# Reading a Minibinder Interface on an Integron Protein from Rhodobacterales

The target is an Integron protein from Rhodobacterales; the sequence shown may be one domain of it.

Target sequence: MKNLLISATVATLCCSALAAQTSVEQSKSIPIMLLPDTDHGTCSIGLQVNQGGAELRSGPGTQFPVIAILEAGHVVSGCNEQDGWDGVIDGQDETCSIGISVATPRPYIGPCDSGWIDQNSLTSIYG

Starting binder sequence: QTEEEKELEALYIQFLEDTEMNKIIGKLSPKASEVVYKKAQKIKEEGNLKWLKKMYERMKKAQ

Every structure and every outcome described here is computed; none of these binders has been made or tested, so all statements about binding are predictions.

## Trial 1: Lys50Glu

The first substitution replaces the binder's Lys50, in its third helix, with glutamate. It comes out behind the starting design in the prediction, by a plain margin, so the starting design remains the running best.

In the starting design, Lys50 forms a salt bridge with the target's Asp39. Glutamate reverses the charge, and the model no longer finds a trustworthy placement for the altered binder. A likely reason is that two acidic side chains repel each other where a basic one and an acidic one attract.

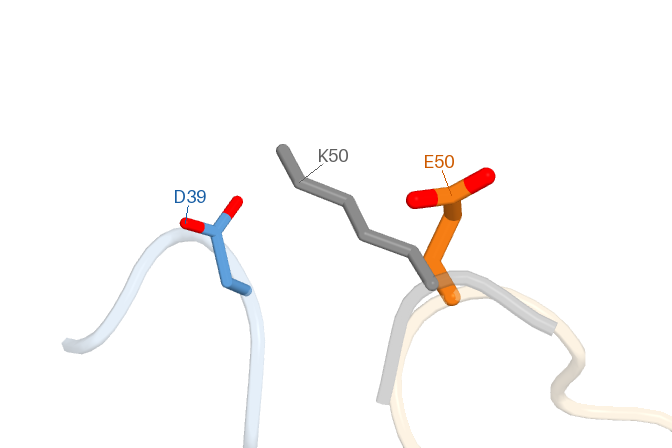
Close-up of Lys50Glu beside the target's Asp39, with the old side chain gray, the new one orange and the target's residue blue. Each close-up shows one of several predicted models, with close polar atoms joined by dashes; the description keeps to bonds found in a majority of the models.

## Trial 2: Ala32Phe

Here the binder's Ala32, in the second helix, becomes phenylalanine. The substitution is computed to be strongly unfavorable, and the starting design stays in place as the running best.

Ala32 is a small residue lying against the target's Gln48. With phenylalanine there, the model gives no dependable arrangement of the two proteins, so no new contacts can be read. Size offers a plausible explanation: a large aromatic ring may not fit where a single methyl group sits close to the target.

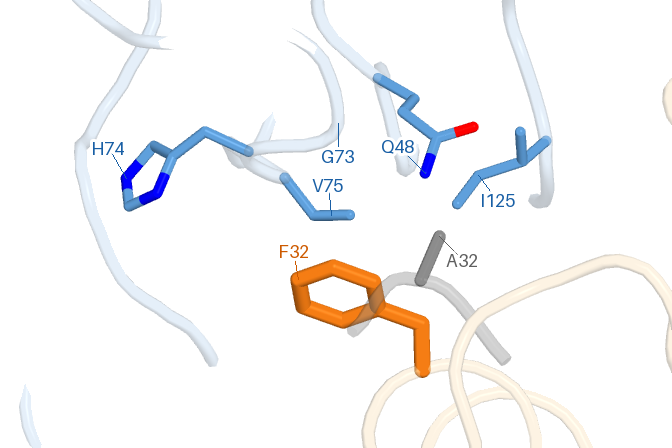
Close-up of Ala32Phe, with the target's Gln48, Gly73, His74, Val75 and Ile125.

## Trial 3: Lys39Gln

The binder's Lys39, also in the second helix, is exchanged for glutamine. In the prediction this falls far behind the running best, which is still the starting design.

Lys39 does two things at the interface: it makes a salt bridge with the target's Asp93 and rests against the target's Tyr126. Glutamine is polar but uncharged, so it cannot replace the salt bridge, and the model does not settle on a reliable pose. The lost charge probably accounts for at least part of the drop.

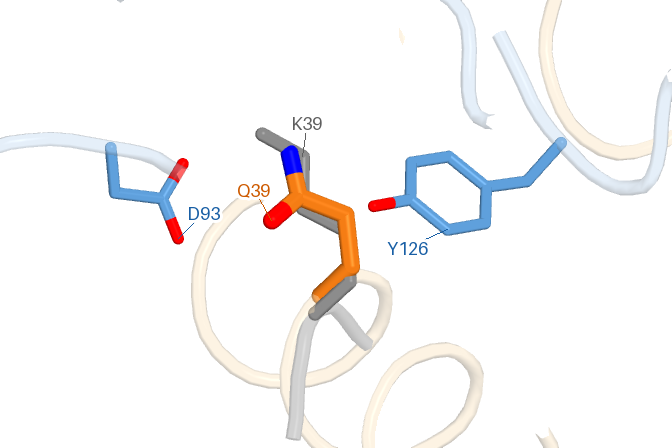
Close-up of Lys39Gln, with the target's Asp93 and Tyr126.

## Trial 4: Met59Phe

Met59, in the binder's third helix, becomes phenylalanine. This one is computed to be favorable, by a plain margin, and Met59Phe is carried forward in the new running best.

The residue itself has only a glancing contact with the target's Ile125, both before and after. The visible changes are at its neighbors. The binder's Val36 now sits against Ile125, while Arg58 lies against the target's Ser124 and its side chain hydrogen-bonds to that residue's backbone. The benefit may therefore be indirect, with the larger nonpolar side chain slightly shifting what surrounds it.

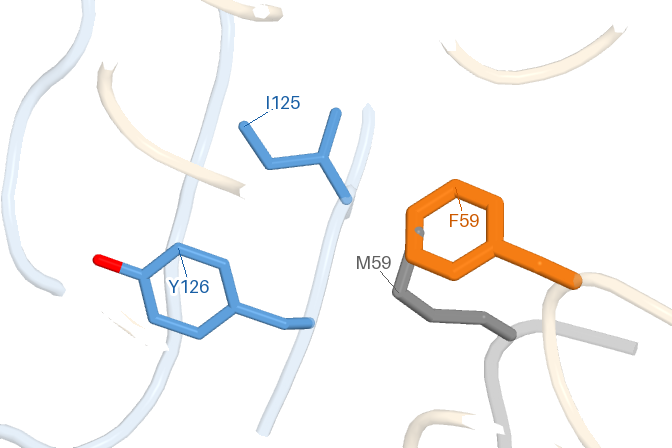
Close-up of Met59Phe, with the target's Ile125 and Tyr126.

## Trial 5: Ile25Thr

The next substitution puts threonine in place of the binder's Ile25, in the first helix. It comes out far ahead in the prediction and joins Met59Phe in the running best.

Position 25 has no lasting contact with the target in either version, so the effect is not a direct one. Elsewhere, the backbone of the binder's Lys27 gains a hydrogen bond to the target's Gln48, Ala32 reaches Ile125, and Trp51 rests against Asp39. In exchange, Val36 leaves Ile125, Lys42 no longer lies against Asp93, and Lys50 gives up its salt bridge with Asp39. This mixture of gains and losses does not explain why the improvement is so large.

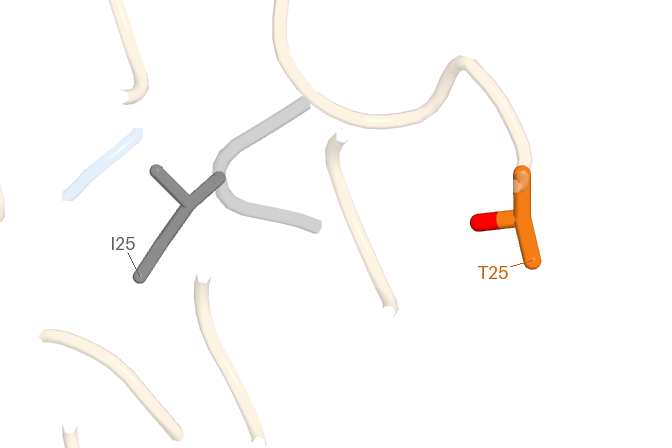
Close-up of Ile25Thr, with the old binder laid onto the new pose and no target residue close enough to be drawn.

## Trial 6: Lys53Glu

Lys53, in the third helix of the binder, is replaced by glutamate. The substitution is computed to be unfavorable by a large margin, and the running best is unchanged.

Neither side chain holds a steady contact with the target. Around them, though, Ala32 loses Ile125, Trp51 loses Asp39, and the side chain of Arg58 loses its hydrogen bond to the backbone of the target's Gly127; the only gain is Lys54 against His40. One possible reason is charge acting at a distance, since the target's side of the interface includes several acidic residues and glutamate adds another negative charge nearby.

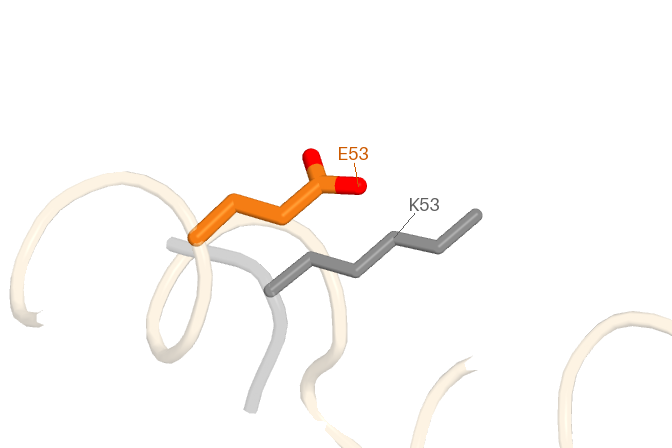
Close-up of Lys53Glu, with no target residue close enough to be drawn.

## Trial 7: Gln63Met

At the binder's last residue, Gln63, methionine takes the place of glutamine. The result is far behind the running best in the prediction, so glutamine is kept.

The side chain of Gln63 hydrogen-bonds to the backbone of the target's Ile125. Methionine only grazes that residue, and three contacts elsewhere disappear: Ala32 with Ile125, Trp51 with Asp39, and Arg58 with His40. Methionine's nonpolar side chain is a poor substitute for an amide that hydrogen-bonds, which may contribute to the loss.

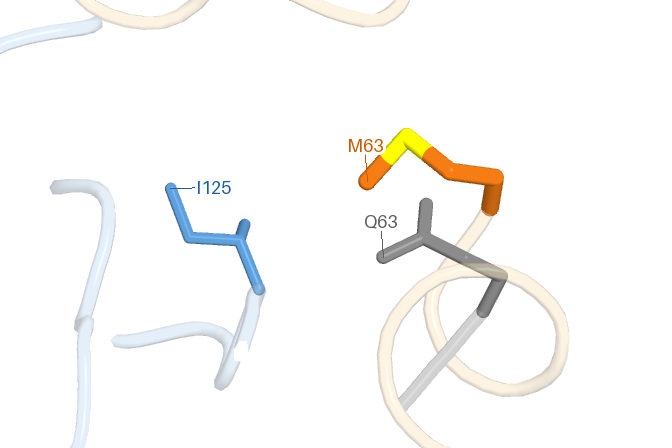
Close-up of Gln63Met, with the target's Ile125.

## Trial 8: Ser29His

Ser29 lies in the loop before the binder's second helix, and here it becomes histidine. This too is computed to be strongly unfavorable, leaving the running best as it was.

Serine's side chain hydrogen-bonds to the backbone of the target's Gly73, and its own backbone hydrogen-bonds to Gln48. Histidine keeps the backbone bond but loses the side-chain one, lying instead against Ala72 and Gly73. Ala32 gains a backbone-to-backbone hydrogen bond with Gly73, and Lys54 meets His40, yet Lys27 loses its bond to Gln48, Ala32 loses Ile125, and Trp51 loses Asp39. Histidine's greater bulk is a reasonable suspect in this tight contact with glycine.

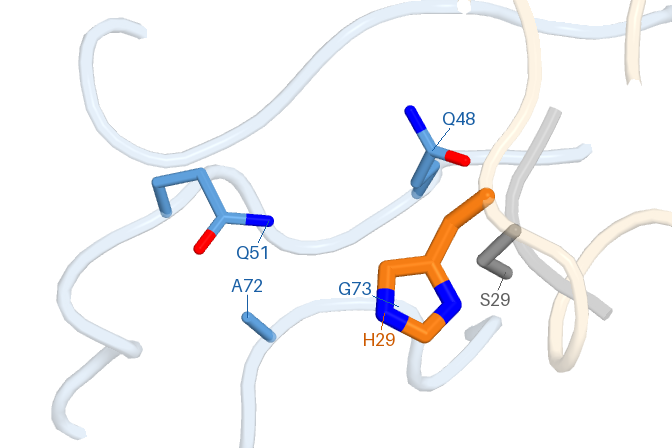
Close-up of Ser29His, with the target's Gln48, Gln51, Ala72 and Gly73.

## Trial 9: Gln63His

Position 63 is varied again, this time from glutamine to histidine. The prediction places this version far behind, and the running best keeps Gln63.

The starting contact is the same side-chain hydrogen bond to the backbone of the target's Ile125. With histidine, the model offers no pose that can be relied on. Histidine is polar and able to hydrogen-bond, so polarity alone does not seem to be enough here; the contacts do not show what else is missing.

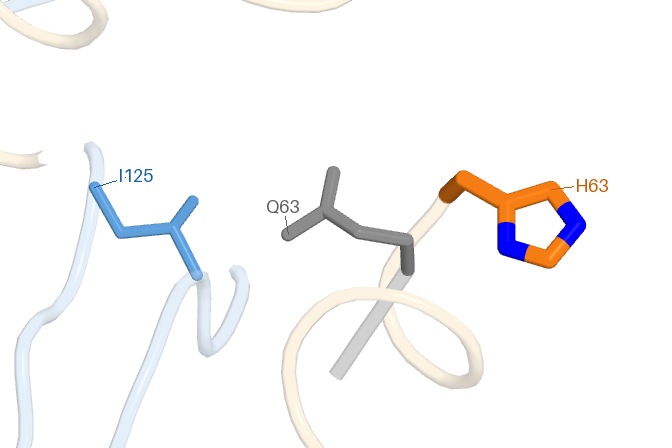
Close-up of Gln63His, with the target's Ile125.

## Trial 10: Ala62Met

The neighboring residue, Ala62, sits at the end of the third helix and is changed to methionine. It comes out far behind in the prediction, and alanine stays.

Ala62 lies against the target's Ser124 and Ile125. Methionine keeps Ile125 but loses Ser124, and the interface also gives up Ala32 with Ile125, Trp51 with Asp39, and Arg58 with His40. The longer side chain may need more room than alanine's close contact allows.

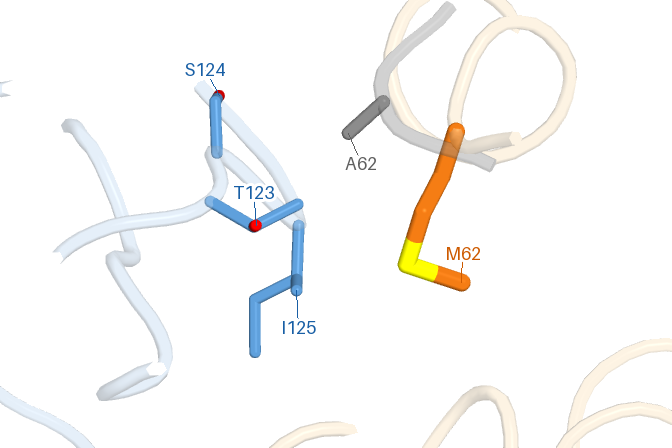
Close-up of Ala62Met, with the old binder laid onto the new pose and the target's Thr123, Ser124 and Ile125.

## Trial 11: Arg58Lys, alongside Met55

In this trial the binder's Arg58, in the third helix, becomes lysine while position 55 is still methionine. The substitution is computed to be unfavorable by a large margin, and arginine is retained.

Arg58 is one of the busiest residues in the interface. It rests against the target's His40, Tyr126 and Gly127, its side chain hydrogen-bonds to the backbones of Ser44 and Gly127, and its backbone bonds to that of Gly127. Lysine retains only the contact with Gly127, and Ala32 and Trp51 lose Ile125 and Asp39. Both residues are positively charged, so charge does not separate them; lysine's smaller capacity for hydrogen bonding may matter in this setting.

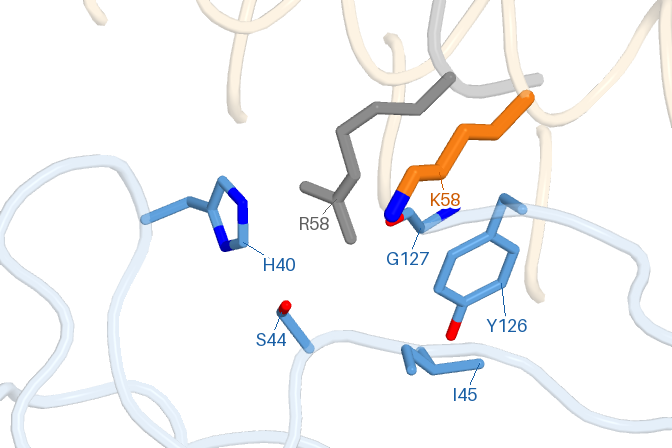
Close-up of Arg58Lys, with the target's His40, Ser44, Ile45, Tyr126 and Gly127.

## Trial 12: Met55Phe

Met55, one turn before Arg58 in the third helix, is replaced by phenylalanine. This substitution comes out plainly ahead in the prediction. The running best now carries Met55Phe together with Ile25Thr and Met59Phe.

Both side chains lie against the target's Tyr126, and no other contact is seen to change. Each is nonpolar, as suits a neighbor of that large aromatic residue, but the contacts do not reveal why phenylalanine does better than methionine.

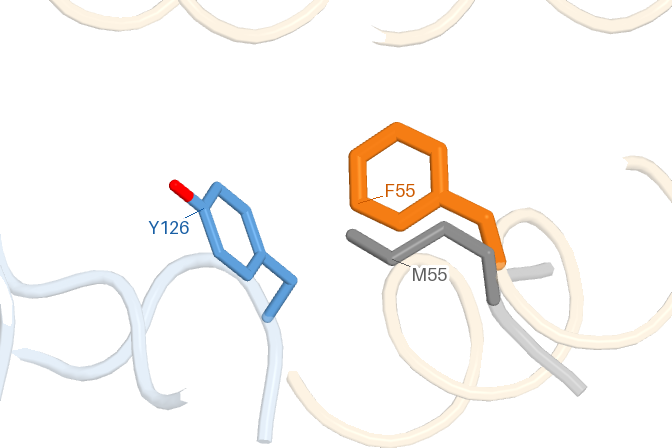
Close-up of Met55Phe, with the target's Tyr126.

## Trial 13: Leu28Phe

Leu28, in the loop ahead of the second helix, becomes phenylalanine. The prediction shows no clear difference from the running best, which keeps leucine.

Either side chain rests against the target's Ile125, a nonpolar partner that plausibly accepts both. The one listed loss is the hydrogen bond from Gln63's side chain to the backbone of Ile125. That it vanishes without a clear penalty suggests this bond is not indispensable by itself.

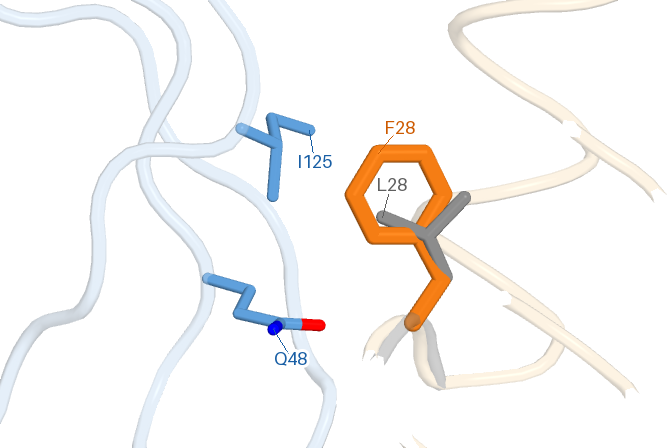
Close-up of Leu28Phe, with the target's Gln48 and Ile125.

## Trial 14: Arg58Trp

Position 58 returns, now with tryptophan replacing arginine. The substitution is computed to be unfavorable, by a plain margin, and the running best holds on to Arg58.

Tryptophan still covers much of the same surface, lying against the target's His40, Ser44 and Gly127. It loses Tyr126 and both side-chain hydrogen bonds to the backbones of Ser44 and Gly127. Farther away, Ser29's side chain loses its bond to Gln48, and Ala62 loses Tyr126. The likely inference is that broad aromatic contact does not make up for arginine's hydrogen bonds.

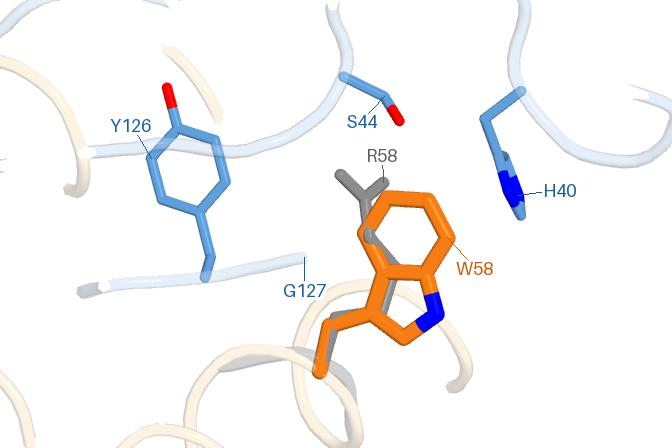
Close-up of Arg58Trp, with the target's His40, Ser44, Tyr126 and Gly127.

## Trial 15: Phe55Leu

The phenylalanine now at position 55 is exchanged for leucine. The two versions are level in the prediction, and the running best keeps Phe55.

Leucine, like phenylalanine, sits against the target's Tyr126. Val35 loses its contact with Tyr126, and Ala62 loses both Ile125 and Tyr126, without a clear cost. Since leucine has no ring, an aromatic side chain does not appear essential here; a nonpolar one may be enough.

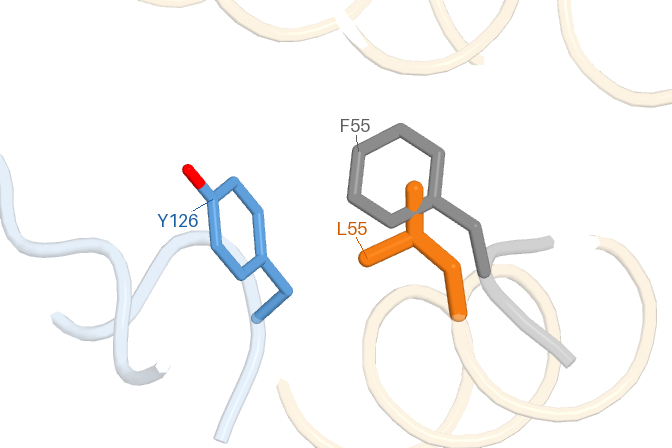
Close-up of Phe55Leu, with the target's Tyr126.

## Trial 16: Arg58Lys, alongside Phe55

Lysine is placed at position 58 once more, this time with phenylalanine at position 55. It is computed to be neither favorable nor unfavorable to any clear degree, and the running best keeps arginine.

This lysine holds much more than the earlier one did. It lies against the target's His40 and Gly127, its side chain hydrogen-bonds to both the backbone and the side chain of Ser44, and its backbone bonds to that of Gly127. Only the contact with Tyr126 and the side-chain bond to Gly127 are gone. The retained hydrogen bonds plausibly explain why so little changes.

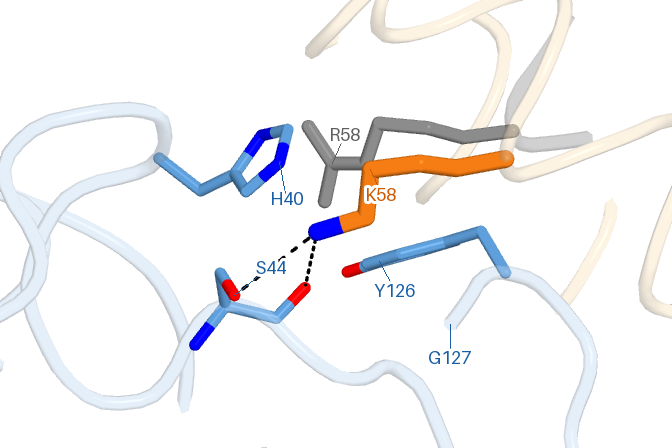
Close-up of Arg58Lys, with the target's His40, Ser44, Tyr126 and Gly127.

## The Overall Best Design

The overall best is the version reached with Met55Phe, which also carries Ile25Thr and Met59Phe. It is computed to be far ahead of the starting design, with a confidently predicted interface.

Final binder sequence: QTEEEKELEALYIQFLEDTEMNKITGKLSPKASEVVYKKAQKIKEEGNLKWLKKFYERFKKAQ

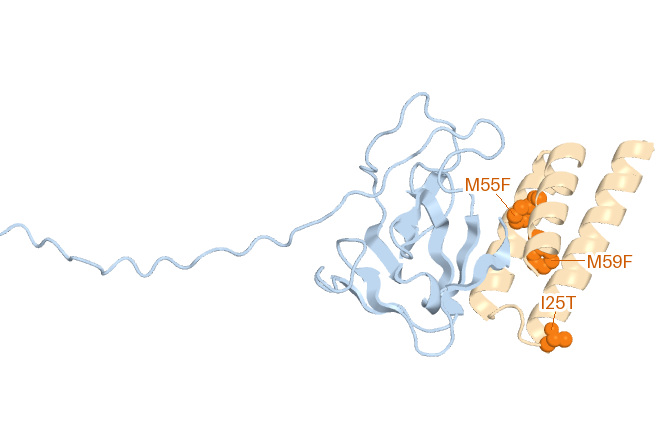
The whole final complex, with the target pale blue, the binder pale orange, and the side chains that differ from the start shown as orange spheres.

## What This Target Wants from a Binder

The predictions favor a basic side chain facing the target's acidic patch. Lys39 pairs with Asp93, and losing its charge is costly. Lys42 pairs with Glu94 in the final design, though it is never varied. Glutamate is best avoided at positions 50 and 53, even though the final design does not rely on a salt bridge from Lys50.

Where the binder comes closest, small residues are favored: Ser29 near Gln48 and Gly73, Ala32 near Gln48 and Ile125, and Ala62 near Ser124, Ile125 and Tyr126. The larger replacement tried at each comes out far behind.

Around Ile125 and Tyr126, nonpolar side chains suit the binder. Leucine and phenylalanine are level at both positions 28 and 55, and phenylalanine is ahead of methionine at 55. Val35 and Val36 also meet Tyr126, but they are untested.

Position 58 calls for a side chain that can hydrogen-bond around Ser44 and Gly127. Arginine is the safer choice: lysine falls far behind beside Met55 yet draws level beside Phe55, and tryptophan trails. At position 63, glutamine is favored over methionine and histidine, although its hydrogen bond to Ile125 can disappear without clear loss.

Finally, Ile25Thr and Met59Phe show that a residue with little or no direct contact can still shift the prediction, for reasons the contacts leave largely open.